Researcher: The target is a SPOR domain-containing protein from Sphingomonadales: MDITKIEVPRERNEPVSPPPTLAHPARHWVQVATGKDISALAFDWRRIARKADKLLDGKGPFTTPWVEANRLLAGPYDTASAARLVVNQLKENGIDSFTFTSDAGQEIAPLD

The starting nanobody, numbered sequentially, is: EVQLVESGGGLVQPGGSLRLSCAASGVTSDSKYLGWFRQAPGKGREFVATHQTFFSPGRTNYADSVKGRFTISRDNAGNSVYLQMNSLRAEDTAVYYCLFAVGDYDYNSDFKHYWGQGTQVTVSS

This is the structural model for those sequences.
Amino acid sequence: MDITKIEVPRERNEPVSPPPTLAHPARHWVQVATGKDISALAFDWRRIARKADKLLDGKGPFTTPWVEANRLLAGPYDTASAARLVVNQLKENGIDSFTFTSDAGQEIAPLD
Amino acid sequence: EVQLVESGGGLVQPGGSLRLSCAASGVTSDSKYLGWFRQAPGKGREFVATHQTFFSPGRTNYADSVKGRFTISRDNAGNSVYLQMNSLRAEDTAVYYCLFAVGDYDYNSDFKHYWGQGTQVTVSS
């Protein structure tokens, strides 16, 4: 799909490629770290998720560029309140984290 | 509201030293990411040094161009950050900006970053 700020859905007579992995809608997230090196963030995620005792199961990891580095994110969550609940639960496990709300169209990528 | 005030800039000869300071108001001890950036004339803003405390112990990063010459530090409360700049070179000439990132500070805020107004460093050859 398609070039891009188009509010119109995919054209009816057209193929262009499915994949809107191009942008995420606005969503609520939990930021658990930051870092420049994507592969180091993958290691950080495994350590954080282990310490989180299933709190982050199925919720990541994701990254998005931020300042000179990247945000490491868990999510998405349906509401800001749901993300904030996770922040509070992570703090009980000794993990500091913060909510983050992405804009519609902000690039947020799975970290594989 | 978070407010950041830089100081310590000035004119210095190559090989000299300066110490930049940045004082934050409206910030609690929850700042998890802070640092220094710079912008030379006609160029984009570039990273100089950052310190983050999402993990213990904290992690510090330096741009390759300043590693070994510059040292970032903070006071224990995290309300001030410093940049000790030694062995200054002409290419270090720039406006230097401090940055703090905080979360849950304002009513309904996400994790956000704030910039200072900048302080000029000029290294004359």
């Amino acid at each position: 799909m398609d070039i891009t700020k188009i509010e119109v859905p995919r054209e009816r007579n057209e193929p262009v490629s499915p994949p809107p992995t191009l942008a995420h809608p606005a969503r609520h997230w939990v930021q658990v770290a930051t870092g420049k090196d994507i592969s180091a963030l993958a290691f950080d995620w495994r350590r954080i998720a282990r310490k989180a005792d299933k709190l982050l199961d199925g919720k990541g990891p994701f990254t998005t560029p931020w300042v000179e580095a990247n945000r490491l994110l868990a999510g998405p969550y349906d509401t800001a309140s749901a993300a904030r609940l996770v922040v509070n639960q992570l703090k009980e496990n000794g993990i500091d984290s913060f909510t983050f709300t992405s804009d519609a169209g902000q690039e947020i990528a799975p970290l594989d | 509201e978070v407010q950041l005030v830089e100081s310590g800039g000035g004119l210095v000869q190559p090989g000299g030293s300066l110490r930049l300071s940045c004082a934050a108001s409206g910030v609690t001890s929850d700042s998890k990411y802070l640092g220094w950036f710079r912008q030379a004339p006609g160029k984009g803003r570039e990273f100089v040094a950052t310190h983050q405390t999402f993990f213990s112990p904290g992690r510090t990063n330096y741009a390759d161009s300043v590693k070994g010459r510059f040292t970032i530090s903070r006071d224990n409360a995290g309300n001030s950050v410093y940049l000790q700049m030694n062995s200054l070179r002409a290419e270090d000439t720039a406006v230097y900006y401090c940055l703090f990132a905080v979360g849950d500070y304002d009513y309904n805020s996400d994790f956000k970053h704030y910039w200072g107004q900048g302080t000029q460093v000029t290294v004359s050859s």

Modeller: All structures and binding effects here are predictions rather than measurements, and they may be mistaken.

Researcher: The first mutant has L34T in CDR1 and Y107G in CDR3. Neither original residue keeps steady contact with the target. How does it compare with the start?

Modeller: It ranks far worse. The new residues make no steady contact either, but the binder's Y33 and T50 lose their hydrogen bonds to target E68. Position 34 usually faces a nanobody's core, so threonine may unsettle the support for those residues, though neither edit is tested alone.

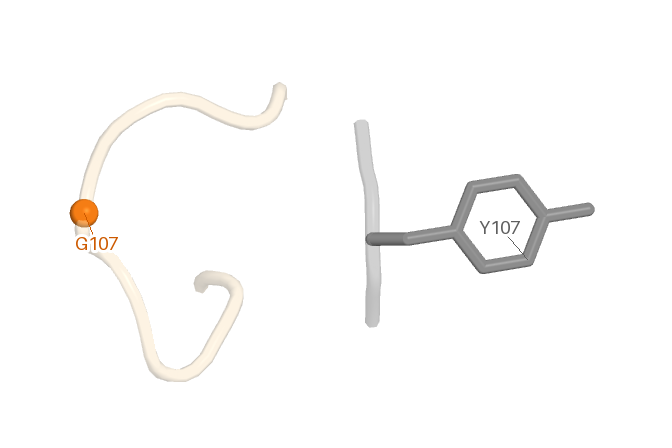
Y107G, with the old binder overlaid on the new pose and no target residue near enough to draw; close-ups show old side chains gray, new ones orange and target residues blue. The close-ups each come from a single predicted structure, whose polar contacts are dashed; some don't hold up in repeat predictions, and the text doesn't count them.

Researcher: What about V102G, Y107G and D110E, all in CDR3? Only D110 has steady contacts, lying along target T99 to T101 and hydrogen bonding at both ends.

Modeller: This mutant is predicted to bind better and becomes the current lead. E110 merely grazes target F98 and T99, and G102 brushes F98, but the binder's S109 gains a backbone hydrogen bond with T99. The glycines may let the loop settle against that strand, outweighing the contacts lost at binder positions 50, 52 and 110.

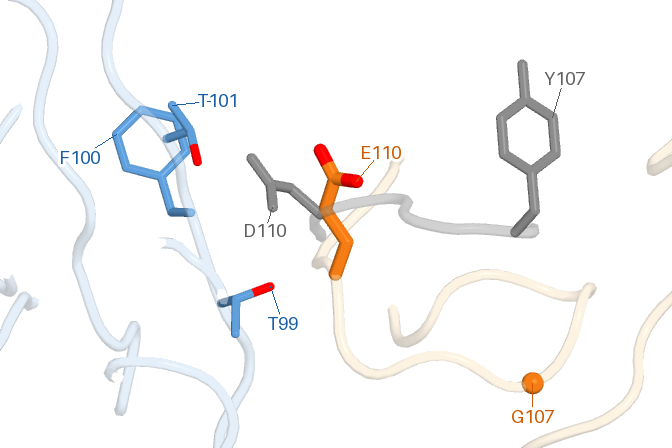
D110E and Y107G, with target T99, F100 and T101.

Researcher: On that lead, take S109Q and F111D. Both old residues pair with target T99 through the backbone, and F111 also rests against target Q31, W66 and F98.

Modeller: The result is far inferior by the score. Q109 reaches target V87 and F98, and D111 forms a salt bridge with target R71 but leaves Q31 and W66. A charge pair probably cannot repay the loss of a ring among aromatic neighbours.

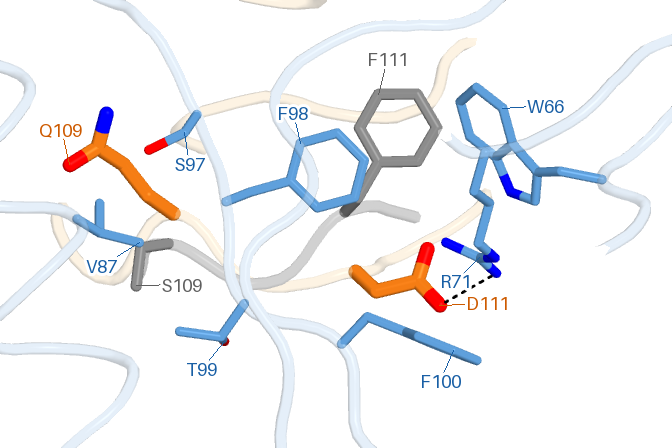
F111D and S109Q, with target W66, R71, V87 and S97 to F100.

Researcher: And G102S, N108R and F111L? G102 brushes target F98, N108 grazes target R84, and F111 sits against target Q31, W66 and F98.

Modeller: It ranks worse. R108 gains contact with target V87 and hydrogen bonds to N88 and T99, while S102 holds nothing steadily. L111 keeps target W66 and F98 but loses Q31, and the binder's S109 loses its backbone pairing. Leucine may fill the site less well, although the edits cannot be separated.

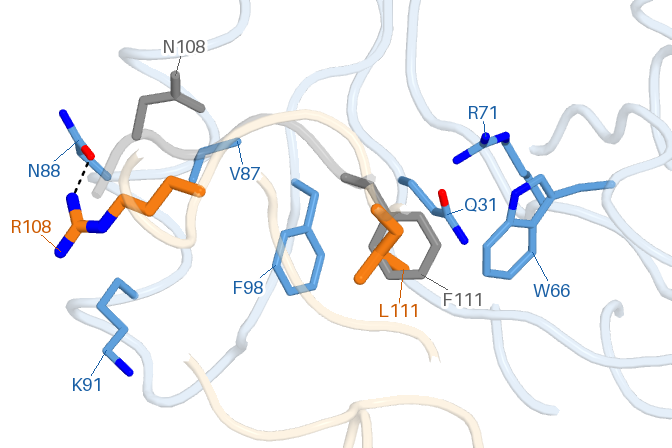
F111L and N108R, with target residues including Q31, W66, N88 and F98.

Researcher: How does Y33K fare with G102S? Y33, in CDR1, leans on target W66, and G102 lightly meets target F98.

Modeller: They are predicted to be very harmful together. No reliable binding arrangement emerges, so the new contacts are unknown. A flexible, charged lysine is plausibly a poor substitute for a ring beside tryptophan.

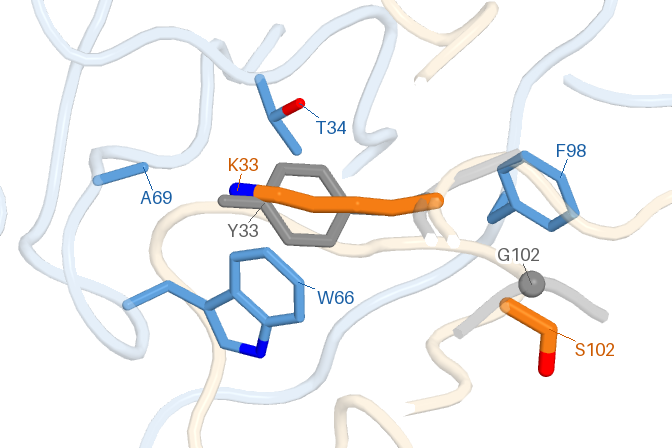
Y33K and G102S overlaid on the lead's pose, with target T34, W66, A69 and F98.

Researcher: Consider G103R and F111I. G103 skims target F98, which F111 contacts along with Q31 and W66.

Modeller: The pair is expected to reduce affinity sharply. R103 lies against target F98, and I111 keeps W66 and F98 but loses Q31 and the backbone bond to T99. The branched side chain may fit poorly where a flat ring sat.

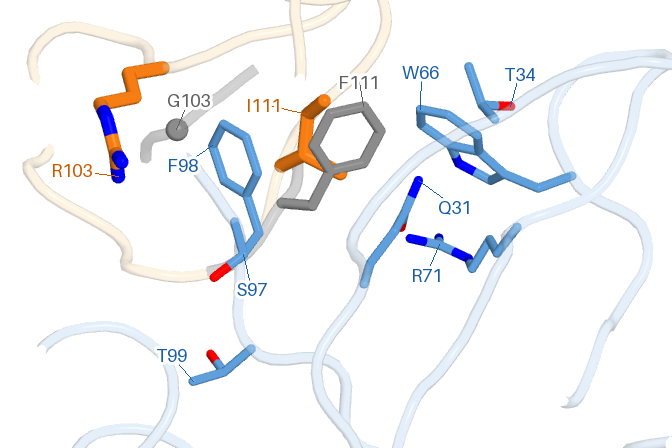
F111I and G103R, with target residues including Q31, W66, F98 and T99.

Researcher: What happens with F54Y and F55W in CDR2, plus G102Y? F54 covers target V32, A33, T34 and F98. F55 touches target A33 and the helix residues D44, R47 and I48, while G102 grazes F98.

Modeller: This mutant is predicted to bind worse. W55 takes over the patch F54 occupied, and Y54 moves out to hydrogen bond with the backbone of target G94 and D96. Y102 has no steady partner. Neither CDR2 ring now holds the helix, which may explain the decline.

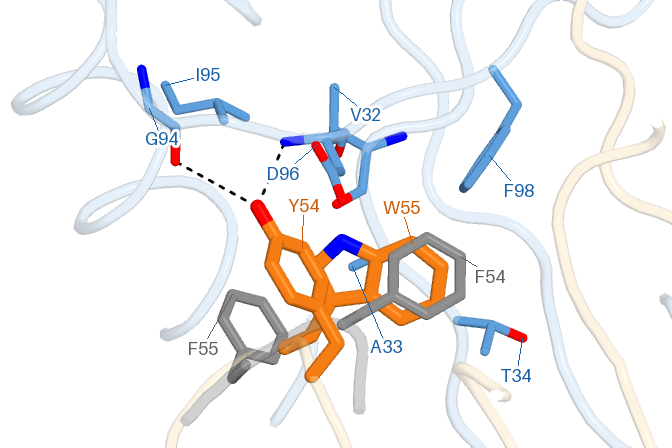
F55W and F54Y, with target V32 to T34, G94 to D96 and F98.

Researcher: Suppose the edits are K32R, F54W and S109Y. K32 touches target F98 and forms a salt bridge with D96. F54 covers target V32 to T34 and F98, and S109 pairs with target T99.

Modeller: They are predicted to be harmless, ranking about level, so the lead stays. R32 keeps the salt bridge, W54 keeps its patch and adds target Q31, and Y109 adds target V87. The existing chemistry seems preserved, though gains and losses could be cancelling.

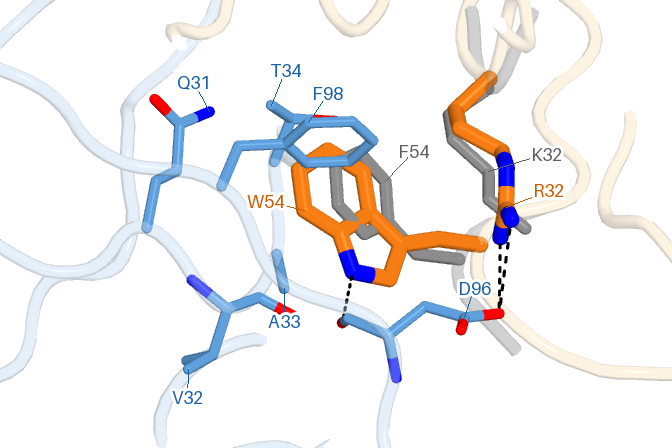
F54W and K32R, with target Q31 to T34, D96 and F98.

Researcher: What do leucines do, as F54L and G102L? F54 has that patch around target A33 and F98, and G102 just reaches F98.

Modeller: The mutant ranks far worse, and its placement on the target is too uncertain to read. Leucine may cover the strand surface less well than a ring, or crowd the CDR3 loop at 102.

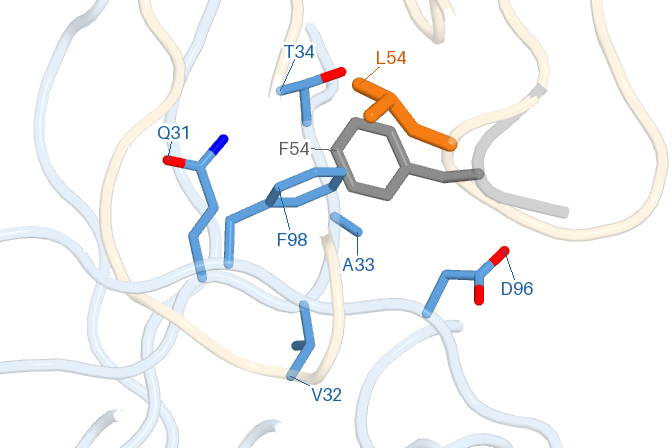
F54L overlaid on the lead's pose, with target Q31 to T34, D96 and F98.

Researcher: Take Y33F with F111L. Both original rings touch target W66, and F111 also meets target Q31, F98 and T99.

Modeller: Predicted binding is far worse. F33 keeps target W66 and adds T34, but L111 again gives up Q31 and the backbone bond to T99. The binder's H113 also loses its hydrogen bond to W66. Both leucine mutants at 111 fall behind, suggesting a poorer fit, though the missing tyrosine hydroxyl may matter too.

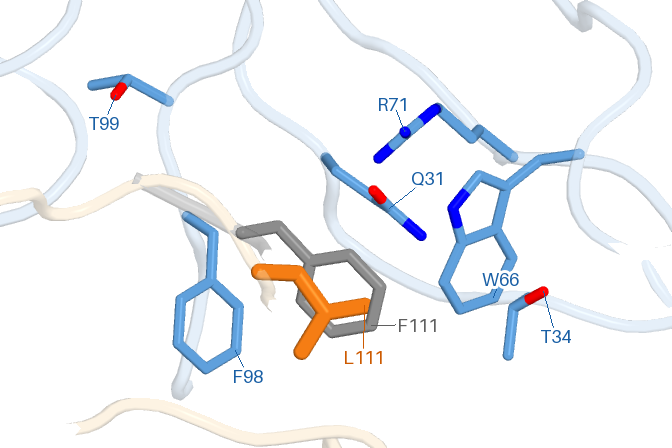
F111L, with target Q31, T34, W66, R71, F98 and T99.

Researcher: How about F55N, G103V and F111R? F55 contacts target A33, D44, R47 and I48, G103 skims target F98, and F111 lies between target W66 and F98.

Modeller: By the score this is far inferior, with no dependable model of the complex. Swapping both phenylalanines for polar residues probably removes too much hydrophobic contact.

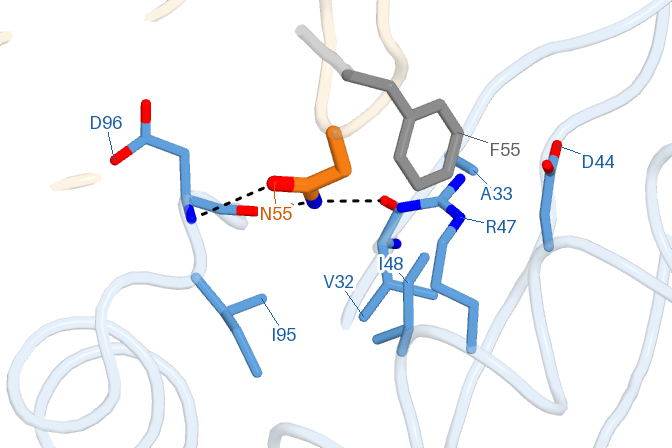
F55N, with target residues including A33, D44, R47 and I48.

Researcher: And K32Y, G102I and N108W? K32 has the salt bridge to target D96, while G102 and N108 only brush target F98 and R84, respectively.

Modeller: A large drop in affinity is expected, and the binder finds no convincing position. Tyrosine cannot make that salt bridge, and the added bulk may disturb CDR3, but the cause is unresolved.

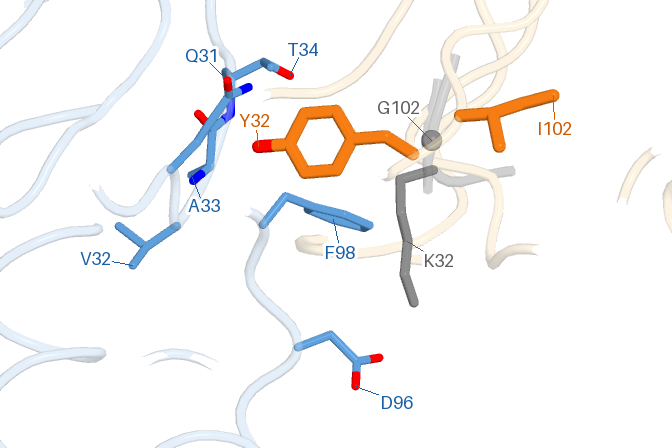
K32Y and G102I overlaid on the lead's pose, with target Q31 to T34, D96 and F98.

Researcher: What of S56D in CDR2 with S109N? S56 grazes target R47, and S109 has its backbone bond to target T99.

Modeller: This ranks far worse and gives no trustworthy complex. Aspartate near an arginine looks attractive on paper, and the available contacts do not explain the result.

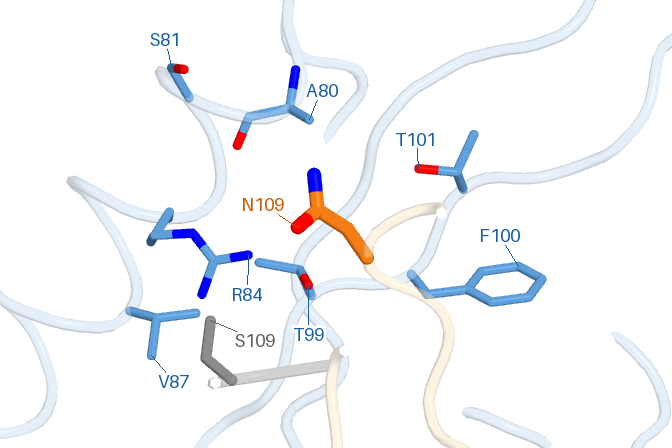
S109N overlaid on the lead's pose, with target residues including R84, V87 and T99.

Researcher: Now Q52T, S56Q and F111I. In CDR2, Q52 lightly touches target T34 and G35, and S56 target R47. F111 has its site at target Q31, W66 and F98.

Modeller: The combination is predicted to be strongly harmful. T52 and Q56 remain marginal contacts. I111 keeps the backbone bond to target T99 this time but still misses Q31, which suggests that backbone pairing cannot make up for the ring.

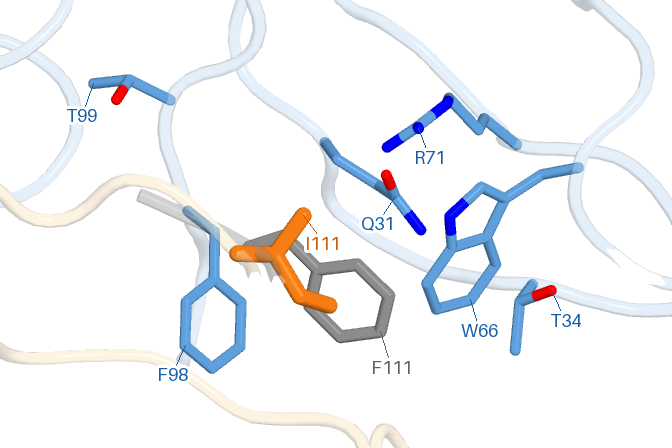
F111I, with target Q31, T34, W66, R71, F98 and T99.

Researcher: What if G102L comes with G103K? Both glycines sit at the edge of target F98.

Modeller: It is predicted to bind worse. Neither new side chain finds a steady partner, and the binder shifts. Its T50 regains a hydrogen bond to target E68, but its K32 loses target F98 and the D96 salt bridge. The glycines may allow a loop shape that larger residues hinder.

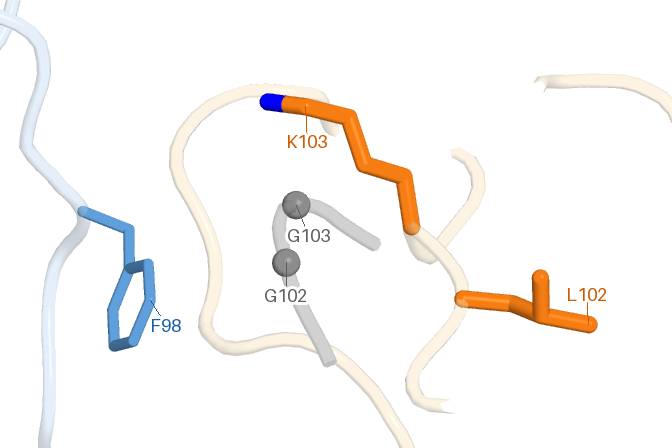
G103K and G102L, with target F98.

Researcher: How do S109V and H113E do in CDR3? S109 pairs with target T99, and H113 touches target V67 and W66, hydrogen bonding to the tryptophan.

Modeller: This mutant is superior by the score and becomes the current lead. V109 keeps the backbone bond and nestles against target R84 and V87 on a helix. E113 retains the W66 hydrogen bond but leaves V67, and the binder's L99 moves from V67 to W66. Valine suits strand-like backbones and adds hydrophobic contact, a plausible benefit, though either edit could be responsible.

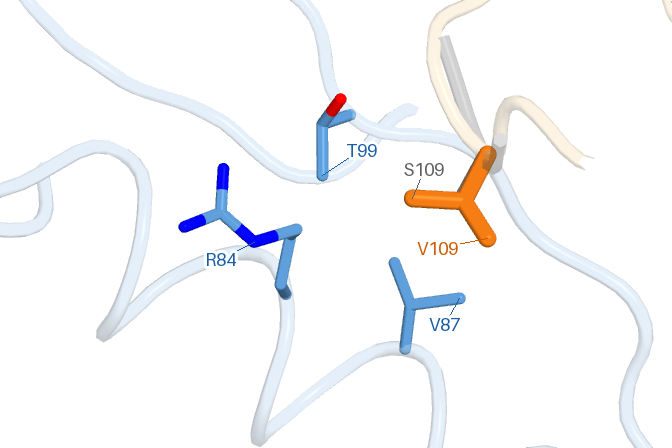
S109V, with target R84, V87 and T99.

Researcher: From there, take T50N and F54W in CDR2. T50 scarcely reaches target E68, and F54 covers target V32, A33, T34 and F98.

Modeller: The edits are expected to enhance affinity, and both carry forward into the current lead. N50 hydrogen bonds to target E68. W54 keeps the patch and adds a hydrogen bond to target T34, while the binder's Q52 loses one to that residue's backbone. Both new bonds may help, but F54W also appears in the mutant that ranks level, so tryptophan cannot take sole credit.

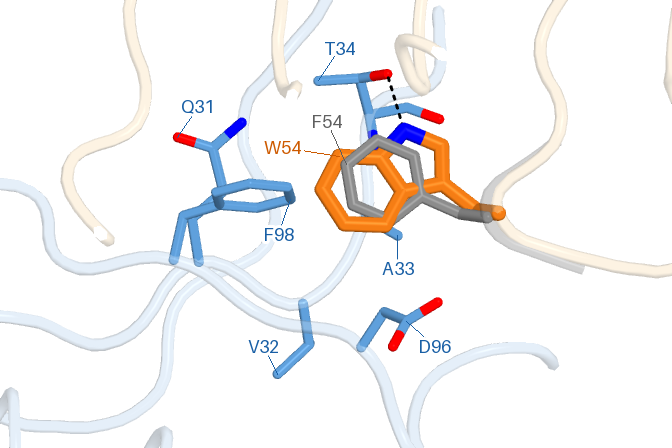
F54W, with target Q31 to T34, D96 and F98.

Researcher: What about V109L and F111H? V109 touches target R84 and V87, and F111 target Q31, W66 and F98.

Modeller: The mutant ranks far below the lead. L109 keeps target V87 but loses R84. H111 hydrogen bonds to target Q31 and R71 and stays against W66, yet loses F98. The site seems to prefer a larger nonpolar ring to extra hydrogen bonds, though L109 may share the blame.

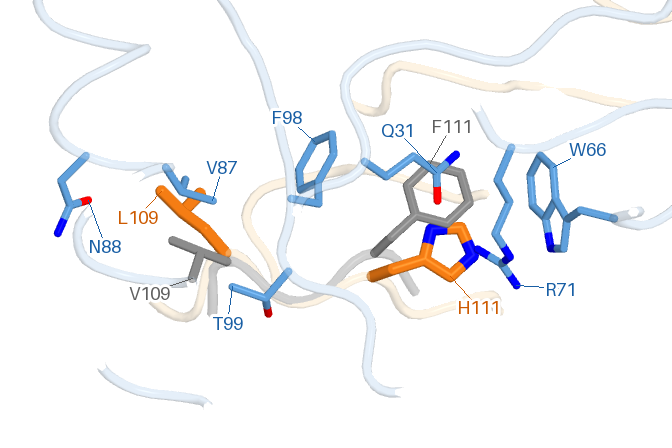
F111H and V109L, with target residues including Q31, W66, R71, V87 and F98.

Researcher: And R59E with L99S? The binder's R59, in CDR2, forms a salt bridge with target D44 but sits near the like-charged R47. Its L99, in CDR3, leans on target W66.

Modeller: This is predicted to bind worse. Neither new residue holds the target steadily, so glutamate gives up D44 without engaging R47, and serine leaves W66. Losing those contacts probably outweighs any relief from repulsion.

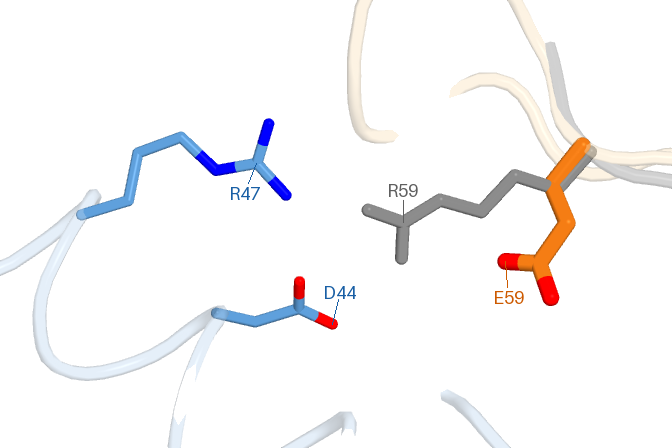
R59E, with target D44 and R47.

Researcher: Which design is best overall?

Modeller: The one carrying T50N, F54W, V102G, Y107G, S109V, D110E and H113E. It ranks far better than the start and has a confidently predicted interface: EVQLVESGGGLVQPGGSLRLSCAASGVTSDSKYLGWFRQAPGKGREFVANHQTWFSPGRTNYADSVKGRFTISRDNAGNSVYLQMNSLRAEDTAVYYCLFAGGDYDGNVEFKEYWGQGTQVTVSS

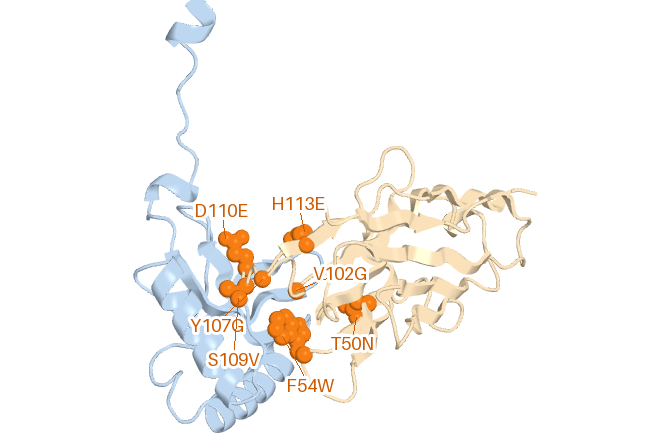
The final complex, with the target pale blue, the binder pale orange and side chains that differ from the start as orange spheres.

Researcher: What does this target want from a binder?

Modeller: The predictions favor aromatic cover for its strand surface, with the caution that every mutant combines edits. Binder F111 sits against target Q31, W66 and F98, and every mutant replacing it falls behind. Binder position 54 suits tryptophan or phenylalanine over target V32 to T34, while F55 reaches the helix at D44, R47 and I48. Binder Y33, L99 and A101 gather around target W66, and framework F37 and F47 meet the loop at V67 and E68.

Around that core, the predictions favor a positive residue at binder 32 for target D96, arginine at 59 for target D44, and hydrogen bonding partners at 33 and 50 for target E68 and at 113 for target W66. In CDR3, they favor backbone pairing from 109 and 111 to target T99, with compact valine at 109 and glycines at 102 and 103. They argue against bulk at those glycines, disturbing binder L34, and trading the main rings for aliphatic or polar side chains, even when a new salt bridge or hydrogen bond appears.